Engineer: How does a small protein hold on to a surface where oily side chains lie among arginines and lysines, whose charges need either water or a partner? The target is the head-to-tail stopper from Mclasvirinae, and the design is a 69-residue minibinder.

Target sequence: MSYTIEPYQGRGIEFGQTVFAYRNLHRDQWSIVARDGENKGKVVAHATGAVIIDAKFVVREGGRQKVIRTRRKSVHAGVVGTLVDINDPRITHVLPGTQARYNPYQAGTFTLGYTGAPVHTAALVDLAPDGKAYI

Starting binder: QELNYEQAESLFLELKKKFIKKFGAKLYEDEELIDQLRDELSDQLDAKLGASVEDVAFFWDYAYDKYLP

Structure prediction before any mutation:
Amino acid sequence: MSYTIEPYQGRGIEFGQTVFAYRNLHRDQWSIVARDGENKGKVVAHATGAVIIDAKFVVREGGRQKVIRTRRKSVHAGVVGTLVDINDPRITHVLPGTQARYNPYQAGTFTLGYTGAPVHTAALVDLAPDGKAYI
Amino acid sequence: QELNYEQAESLFLELKKKFIKKFGAKLYEDEELIDQLRDELSDQLDAKLGASVEDVAFFWDYAYDKYLP
Repeated sequence: MSYTIEPYQGRGIEFGQTVFAYRNLHRDQWSIVARDGENKGKVVAHATGAVIIDAKFVVREGGRQKVIRTRRKSVHAGVVGTLVDINDPRITHVLPGTQARYNPYQAGTFTLGYTGAPVHTAALVDLAPDGKAYI
Repeated sequence: QELNYEQAESLFLELKKKFIKKFGAKLYEDEELIDQLRDELSDQLDAKLGASVEDVAFFWDYAYDKYLP
């Protein structure tokens, strides 16, 4: 299955670009934000799924504490890294994989689904259409 | 350093007021105007509060949910 990445407002997107990706609570999609270049800080695409390499997981503790205190959902976590084409032959099959879970009520980090061990980085993250991250 | 949401919210509300003064209710009906608001907010949060790319995205989701239809 191919992932669909739709450029937002005609903005350019390039594989190899450094991005910040997060699950958009209002679109049921991943939102992709440019971390550099002319569109730095802006949403450049919405995607059903995306593959990010040299990935770092981001959790904002202040946002986490706000969610715990108010019991209201708010986006405060995501993934930074290099956006790549899932069809690149150097990218092996990324599905299925081990889920990197994030539950703000259980931990302040992403954790491995099998062990519960914290995970902060990954060589490759599959941001899947089900809204979950796999490594 | 994490973004101060009270300061960011003040900047957002000032910008929203300016956009409403200029465009009226069309702001809520035109995705390009909402994008312009987000883009200006991104620039101001970076310039005035030193906000990271991630924090701008997180704050926009918060402000959108709270103040935009």

Analyst: All the structures here, and all the verdicts on whether a mutation strengthens, weakens or maintains binding, come from computation rather than measurement.

Engineer: The first trial pairs E2H with F58L. What do those binder residues touch, and what follows?

Analyst: Glu2, in a loop, rests against target Arg60 and hydrogen-bonds to the target backbone at Glu61 and Gly62. Phe58, on helix 4, nestles among target Phe20, Val58, Arg60, Val75, His76 and Ala77. The pair is predicted to be harmful, so the starting design remains the reference, meaning the best so far. No reliable binding arrangement emerges. Leucine may underfill the ring's space, but either mutation could be responsible.

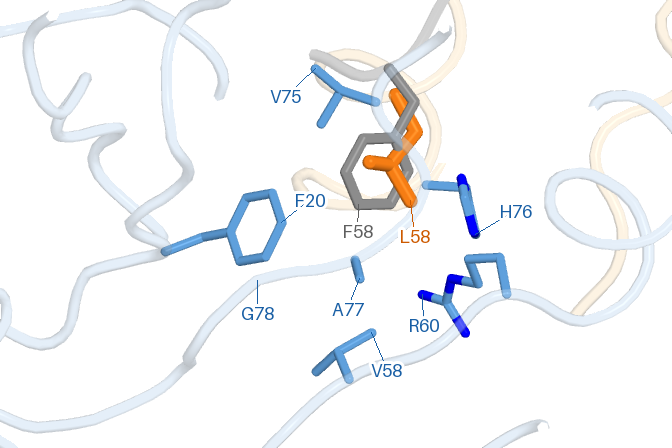
F58L among target Phe20, Val58, Arg60, Val75, His76 and Ala77, with the old side chain gray, the new one orange and target residues blue. In every panel, a dashed line is a polar contact in that particular model; the discussion ignores those that don't recur across predictions.

Engineer: What about D46Q with D65S?

Analyst: Asp46, on helix 3, has no steady partner, while Asp65, on helix 4, leans on target His26. Together the mutations are predicted to be very helpful, giving a new reference. Gln46 hydrogen-bonds to the backbone of target Lys40, and Ser65 to His26. Binder Asp43 gains a salt bridge to target Lys42, although binder Arg38 loses a hydrogen bond and sits near the like charge of target Arg11. The new polar contacts plausibly outweigh that cost, but the credit cannot be divided.

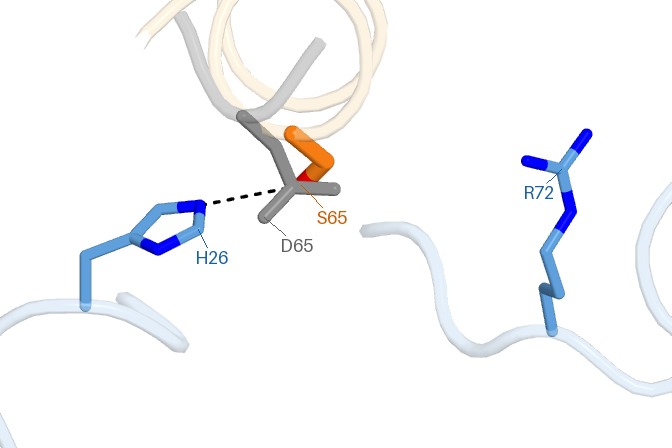
D65S beside target His26 and Arg72.

Engineer: With those carried forward, how does D55Y fare?

Analyst: Asp55, on helix 4, forms a salt bridge with target Arg60. Replacing it is predicted to be harmful, and the reference stands. Tyrosine only grazes the arginine. Binder Glu2, Leu3 and Tyr5 make new contacts with Arg60, but these apparently cannot make up for the original charge pair.

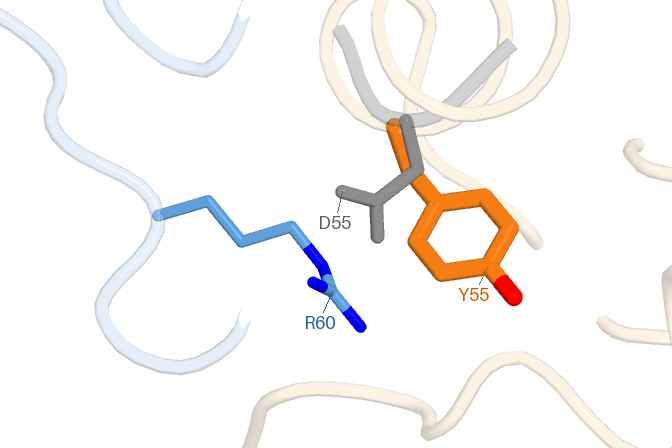
D55Y next to target Arg60.

Engineer: And Q36F?

Analyst: Gln36 lies on helix 3 with no lasting target contact. The mutation is predicted to be harmless, leaving binding about the same, and is not kept. Phenylalanine finds no partner either, which probably explains the indifference.

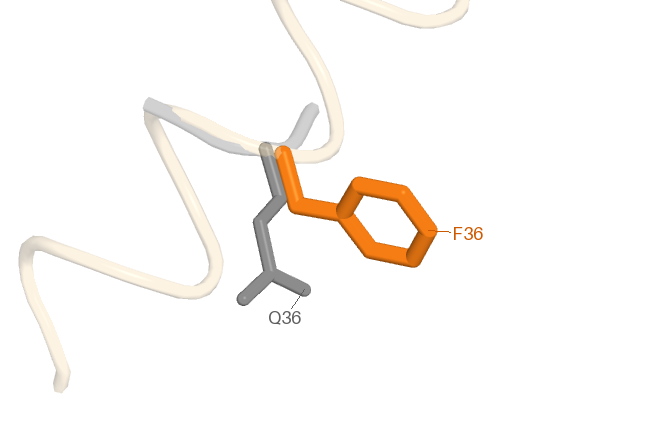
Q36F, with no target residue near enough to draw.

Engineer: Suppose E2T, D39L, A57K and Y62W come together.

Analyst: Glu2 touches target Arg60 and Gly62, and Asp39, on helix 3, pairs with target Arg11 and lies against Lys42. On helix 4, Ala57 meets target Phe20 and Tyr22, and Tyr62 meets target Lys66. This set is predicted to be very harmful and is dropped. The binder has no dependable placement. A lost salt bridge or a lysine crowded against aromatic rings could contribute, though neither is isolated.

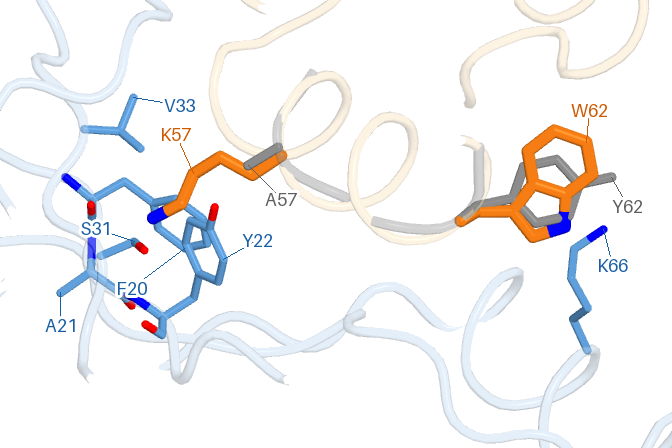
A57K and Y62W laid onto the earlier design's pose, with target residues including Phe20, Tyr22 and Lys66.

Engineer: What happens with D30S, Q46E, Y62W and S65D?

Analyst: Loop residue Asp30 has no steady partner. Gln46 bonds to the backbone of target Lys40, Tyr62 rests on target Lys66, and Ser65 bonds to target His26. The combination is predicted to be harmful, so the reference holds. Ser30 stays unengaged, and Trp62 only brushes target Lys66 and Ser74. Glu46 and Asp65 form salt bridges with target Lys40 and Arg72, respectively, but the earlier hydrogen bonds go, as does binder Asp43's bridge to target Lys42. New charge pairs seem not to guarantee a better interface.

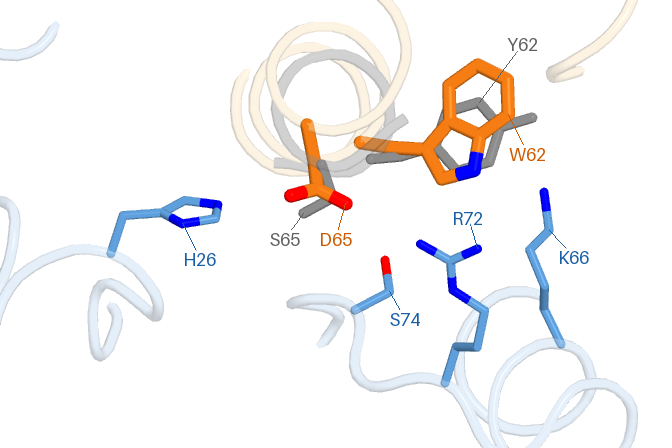
S65D and Y62W with target His26, Lys66, Arg72 and Ser74.

Engineer: How about S42A?

Analyst: Ser42, on helix 3, hydrogen-bonds to the backbone of target Gly41. Alanine is predicted to be helpful and joins the reference. It makes only glancing contact with target Gly41 and Lys42, so the contacts do not explain the gain. Alanine's preference for helices may contribute.

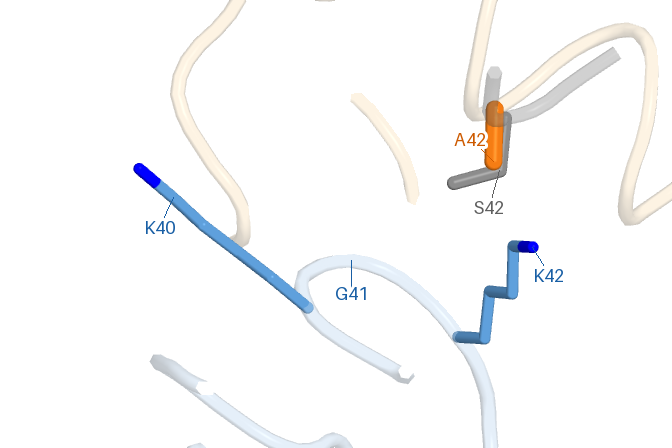
S42A near target Lys40, Gly41 and Lys42.

Engineer: What does Y64R do?

Analyst: Tyr64, on helix 4, lies against target His26. The swap is predicted to be harmful, and tyrosine stays. Arginine still touches His26, so perhaps an aromatic ring suits that histidine better, or positive charge is unwelcome on this basic surface.

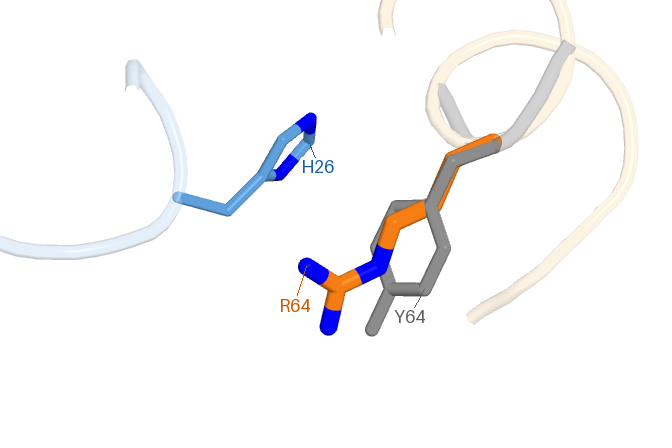
Y64R beside target His26.

Engineer: And A57R?

Analyst: Ala57 sets its methyl group against target Phe20 and Tyr22. Arginine there is predicted to be severely harmful and is not adopted. No trustworthy complex results. The likely cause is too little room for a long, charged side chain, which also fits the earlier set containing A57K.

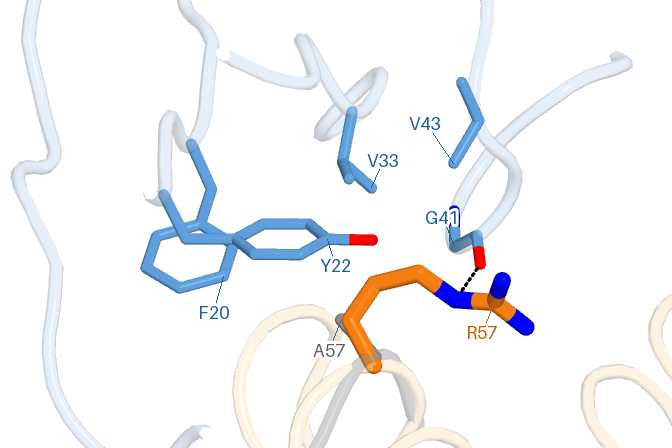
A57R with target Phe20, Tyr22, Val33, Gly41 and Val43.

Engineer: What comes of D35G?

Analyst: Asp35, on helix 3, touches and hydrogen-bonds to target Tyr8 and Gln9. Glycine is predicted to be very helpful, and this variant becomes the reference. Gly35 hardly reaches either residue, while binder Gln46 now also nestles against target Lys40. The contacts alone scarcely explain so large a gain. Possibly the aspartate costs more to strip of water than its bonds repay, or its removal lets the helix settle.

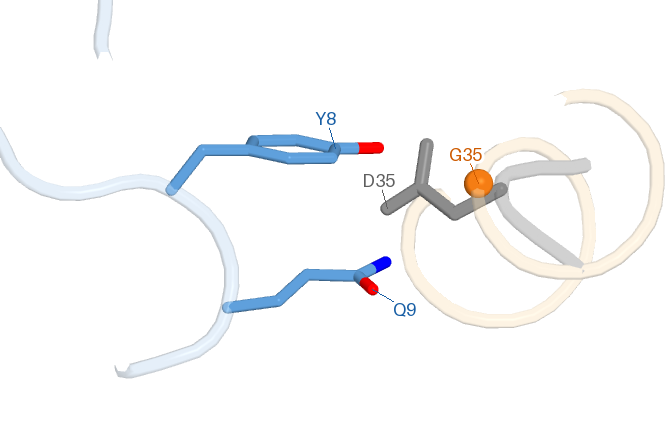
D35G next to target Tyr8 and Gln9.

Engineer: From there, what about V53E?

Analyst: Val53, on helix 4, fits against target Val33, Arg35, Lys40 and Gly41. This mutation is predicted to be strongly harmful, so valine remains. Glutamate forms salt bridges with Arg35 and Lys40 but loses Val33. Despite its charged neighbors, the spot appears to need compact, nonpolar packing.

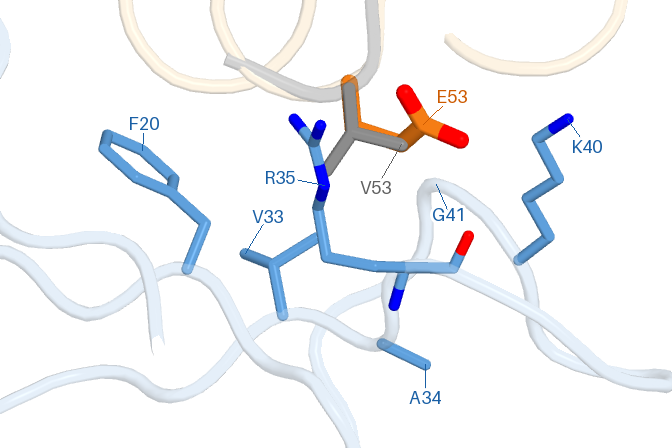
V53E among target residues including Val33, Arg35, Lys40 and Gly41.

Engineer: How do F58Q and Y64H fare together?

Analyst: Phe58 occupies its pocket around target Phe20, Val58 and Val75, and Tyr64 rests on target His26. The pair is predicted to be very harmful and is discarded. Gln58 retains only Val75, while His64 touches and hydrogen-bonds to His26. The binder shifts, losing Glu2's packing on target Arg60, Glu54's on target Val80, and Asp61's bond to His26. Emptying the pocket seems the likelier cause, though the mutations are not separated.

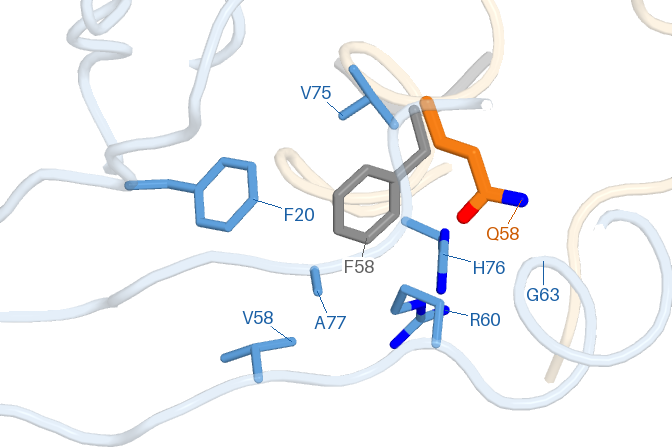
F58Q with target residues including Phe20, Val58, Arg60 and Val75.

Engineer: And V53H with D55E?

Analyst: Val53 sits in the patch by target Val33, and Asp55 pairs with target Arg60. Changing both is predicted to be very harmful, leaving the reference in place. The binder's position becomes too uncertain to read contacts. A larger, polar residue at 53 may fit badly, as glutamate seems to, but lengthening the acid at 55 could matter too.

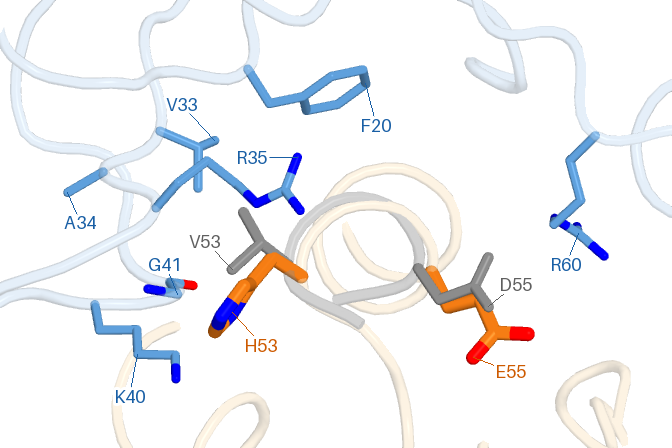
V53H and D55E near target residues including Val33, Arg35, Lys40 and Arg60.

Engineer: What is the effect of E54Y?

Analyst: Glu54, on helix 4, lies along target Phe20, Val58 and Val80 and forms a salt bridge with Arg35. Tyrosine is predicted to be highly harmful and is not retained. It keeps Phe20 and Val58, loses Val80, and offers Arg35 only a hydrogen bond. Binder Phe58 also loses target Val58, and binder Gln46 its packing against target Lys40. Both the missing charge and the extra bulk may be to blame.

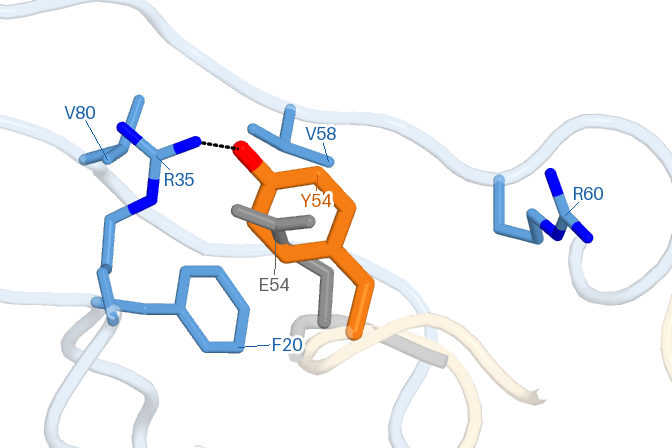
E54Y with target Phe20, Arg35, Val58, Arg60 and Val80.

Engineer: Consider E31R, D55S, F58L and Y64F.

Analyst: Glu31, on helix 3, pairs with target Arg27, and Asp55 with target Arg60. Phe58 fills its pocket, and Tyr64 meets target His26. This trial is predicted to be very harmful, and nothing carries forward. No credible binding geometry appears. Removing two salt bridges while shrinking the pocket residue is a plausible explanation, with individual shares unknown.

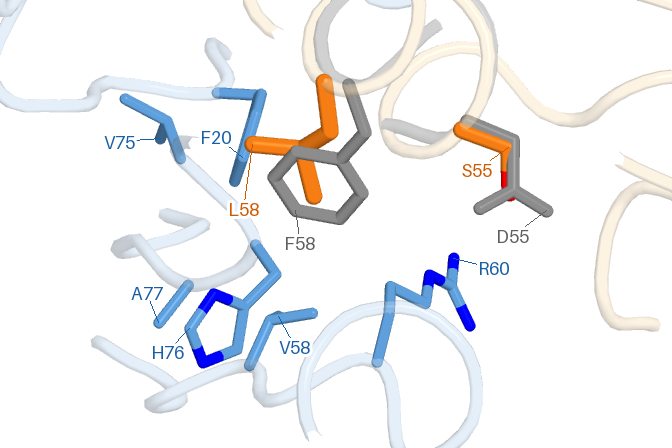
F58L and D55S among target Phe20, Val58, Arg60, Val75, His76 and Ala77.

Engineer: What about I20V, D30S, Q46E and Y64R?

Analyst: Ile20, on helix 1, and Asp30 lack steady target contacts. Gln46 holds target Lys40, and Tyr64 touches target His26. The group is predicted to be harmful, so the reference is unchanged. Val20, Ser30 and Glu46 have no lasting partners, and Arg64 keeps His26 but approaches target Arg27. Repulsion there and the lost Lys40 contact may outweigh binder Glu31's new contacts with target Tyr8 and Gln9.

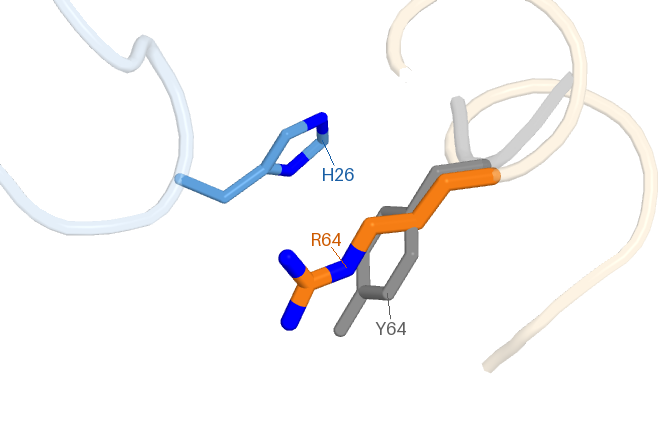
Y64R alongside target His26.

Engineer: And K21E, F23Y, R38Q and D61E?

Analyst: Lys21 and Phe23, on helix 1, make no steady target contact. Arg38, on helix 3, bonds to the backbone of target Gly41 and touches Val43. Asp61, on helix 4, bonds to target His26 and the backbone of Val75, against which it also rests. The set is predicted to be helpful and becomes the reference. Positions 21 and 23 stay unengaged, and Gln38 hydrogen-bonds to target Tyr8. Binder Glu61 bonds to target Tyr22, Asn24 and His26 while lying against Tyr22 and Val75. Binder Ser65 loses its His26 bond, and Gln46 its packing on target Lys40. Glutamate's longer reach and the reduced positive charge may both help, but no mutation is isolated.

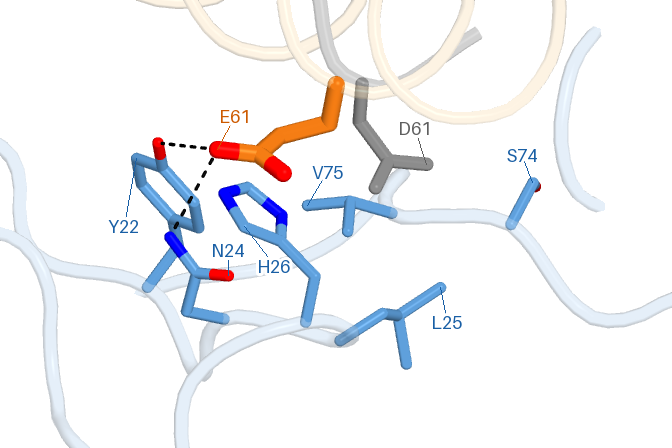
D61E with target residues including Tyr22, Asn24, His26 and Val75.

Engineer: Which design comes out best overall?

Analyst: That one, carrying K21E, F23Y, D35G, R38Q, S42A, D46Q, D61E and D65S. It is predicted to bind far better than the start, with a confidently modelled interface.

Its sequence is: QELNYEQAESLFLELKKKFIEKYGAKLYEDEELIGQLQDELADQLQAKLGASVEDVAFFWEYAYSKYLP

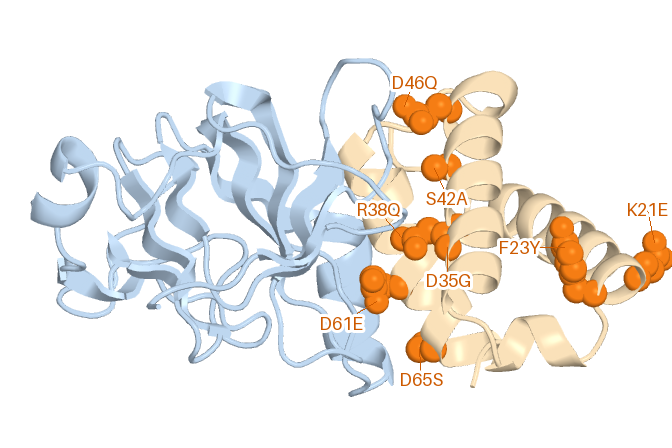
The final complex, with the target pale blue, the binder pale orange and side chains that differ from the start as orange spheres.

Engineer: So what does this target want from a binder?

Analyst: The predictions favor a closely fitted helix 4. That means compact, nonpolar Val53 against target Val33, small Ala57 against target Phe20 and Tyr22, and probably aromatic Phe58 in its pocket, although that residue only ever changes alongside others. Around this core they favor acidic Glu54 and Asp55 facing target Arg35 and Arg60, and Tyr64 over arginine beside target His26.

On helix 3, they favor small residues at 35 and 42, while Asp39 and Asp43 pair with target Arg11 and Lys42. The binder's neutral, polar Gln38, Gln46 and Ser65 and its longer acid Glu61 have support only in combinations. The things to avoid are long or charged side chains at 53 and 57, bulky rings in place of the acids at 54 and 55, and trading snug nonpolar packing for extra salt bridges.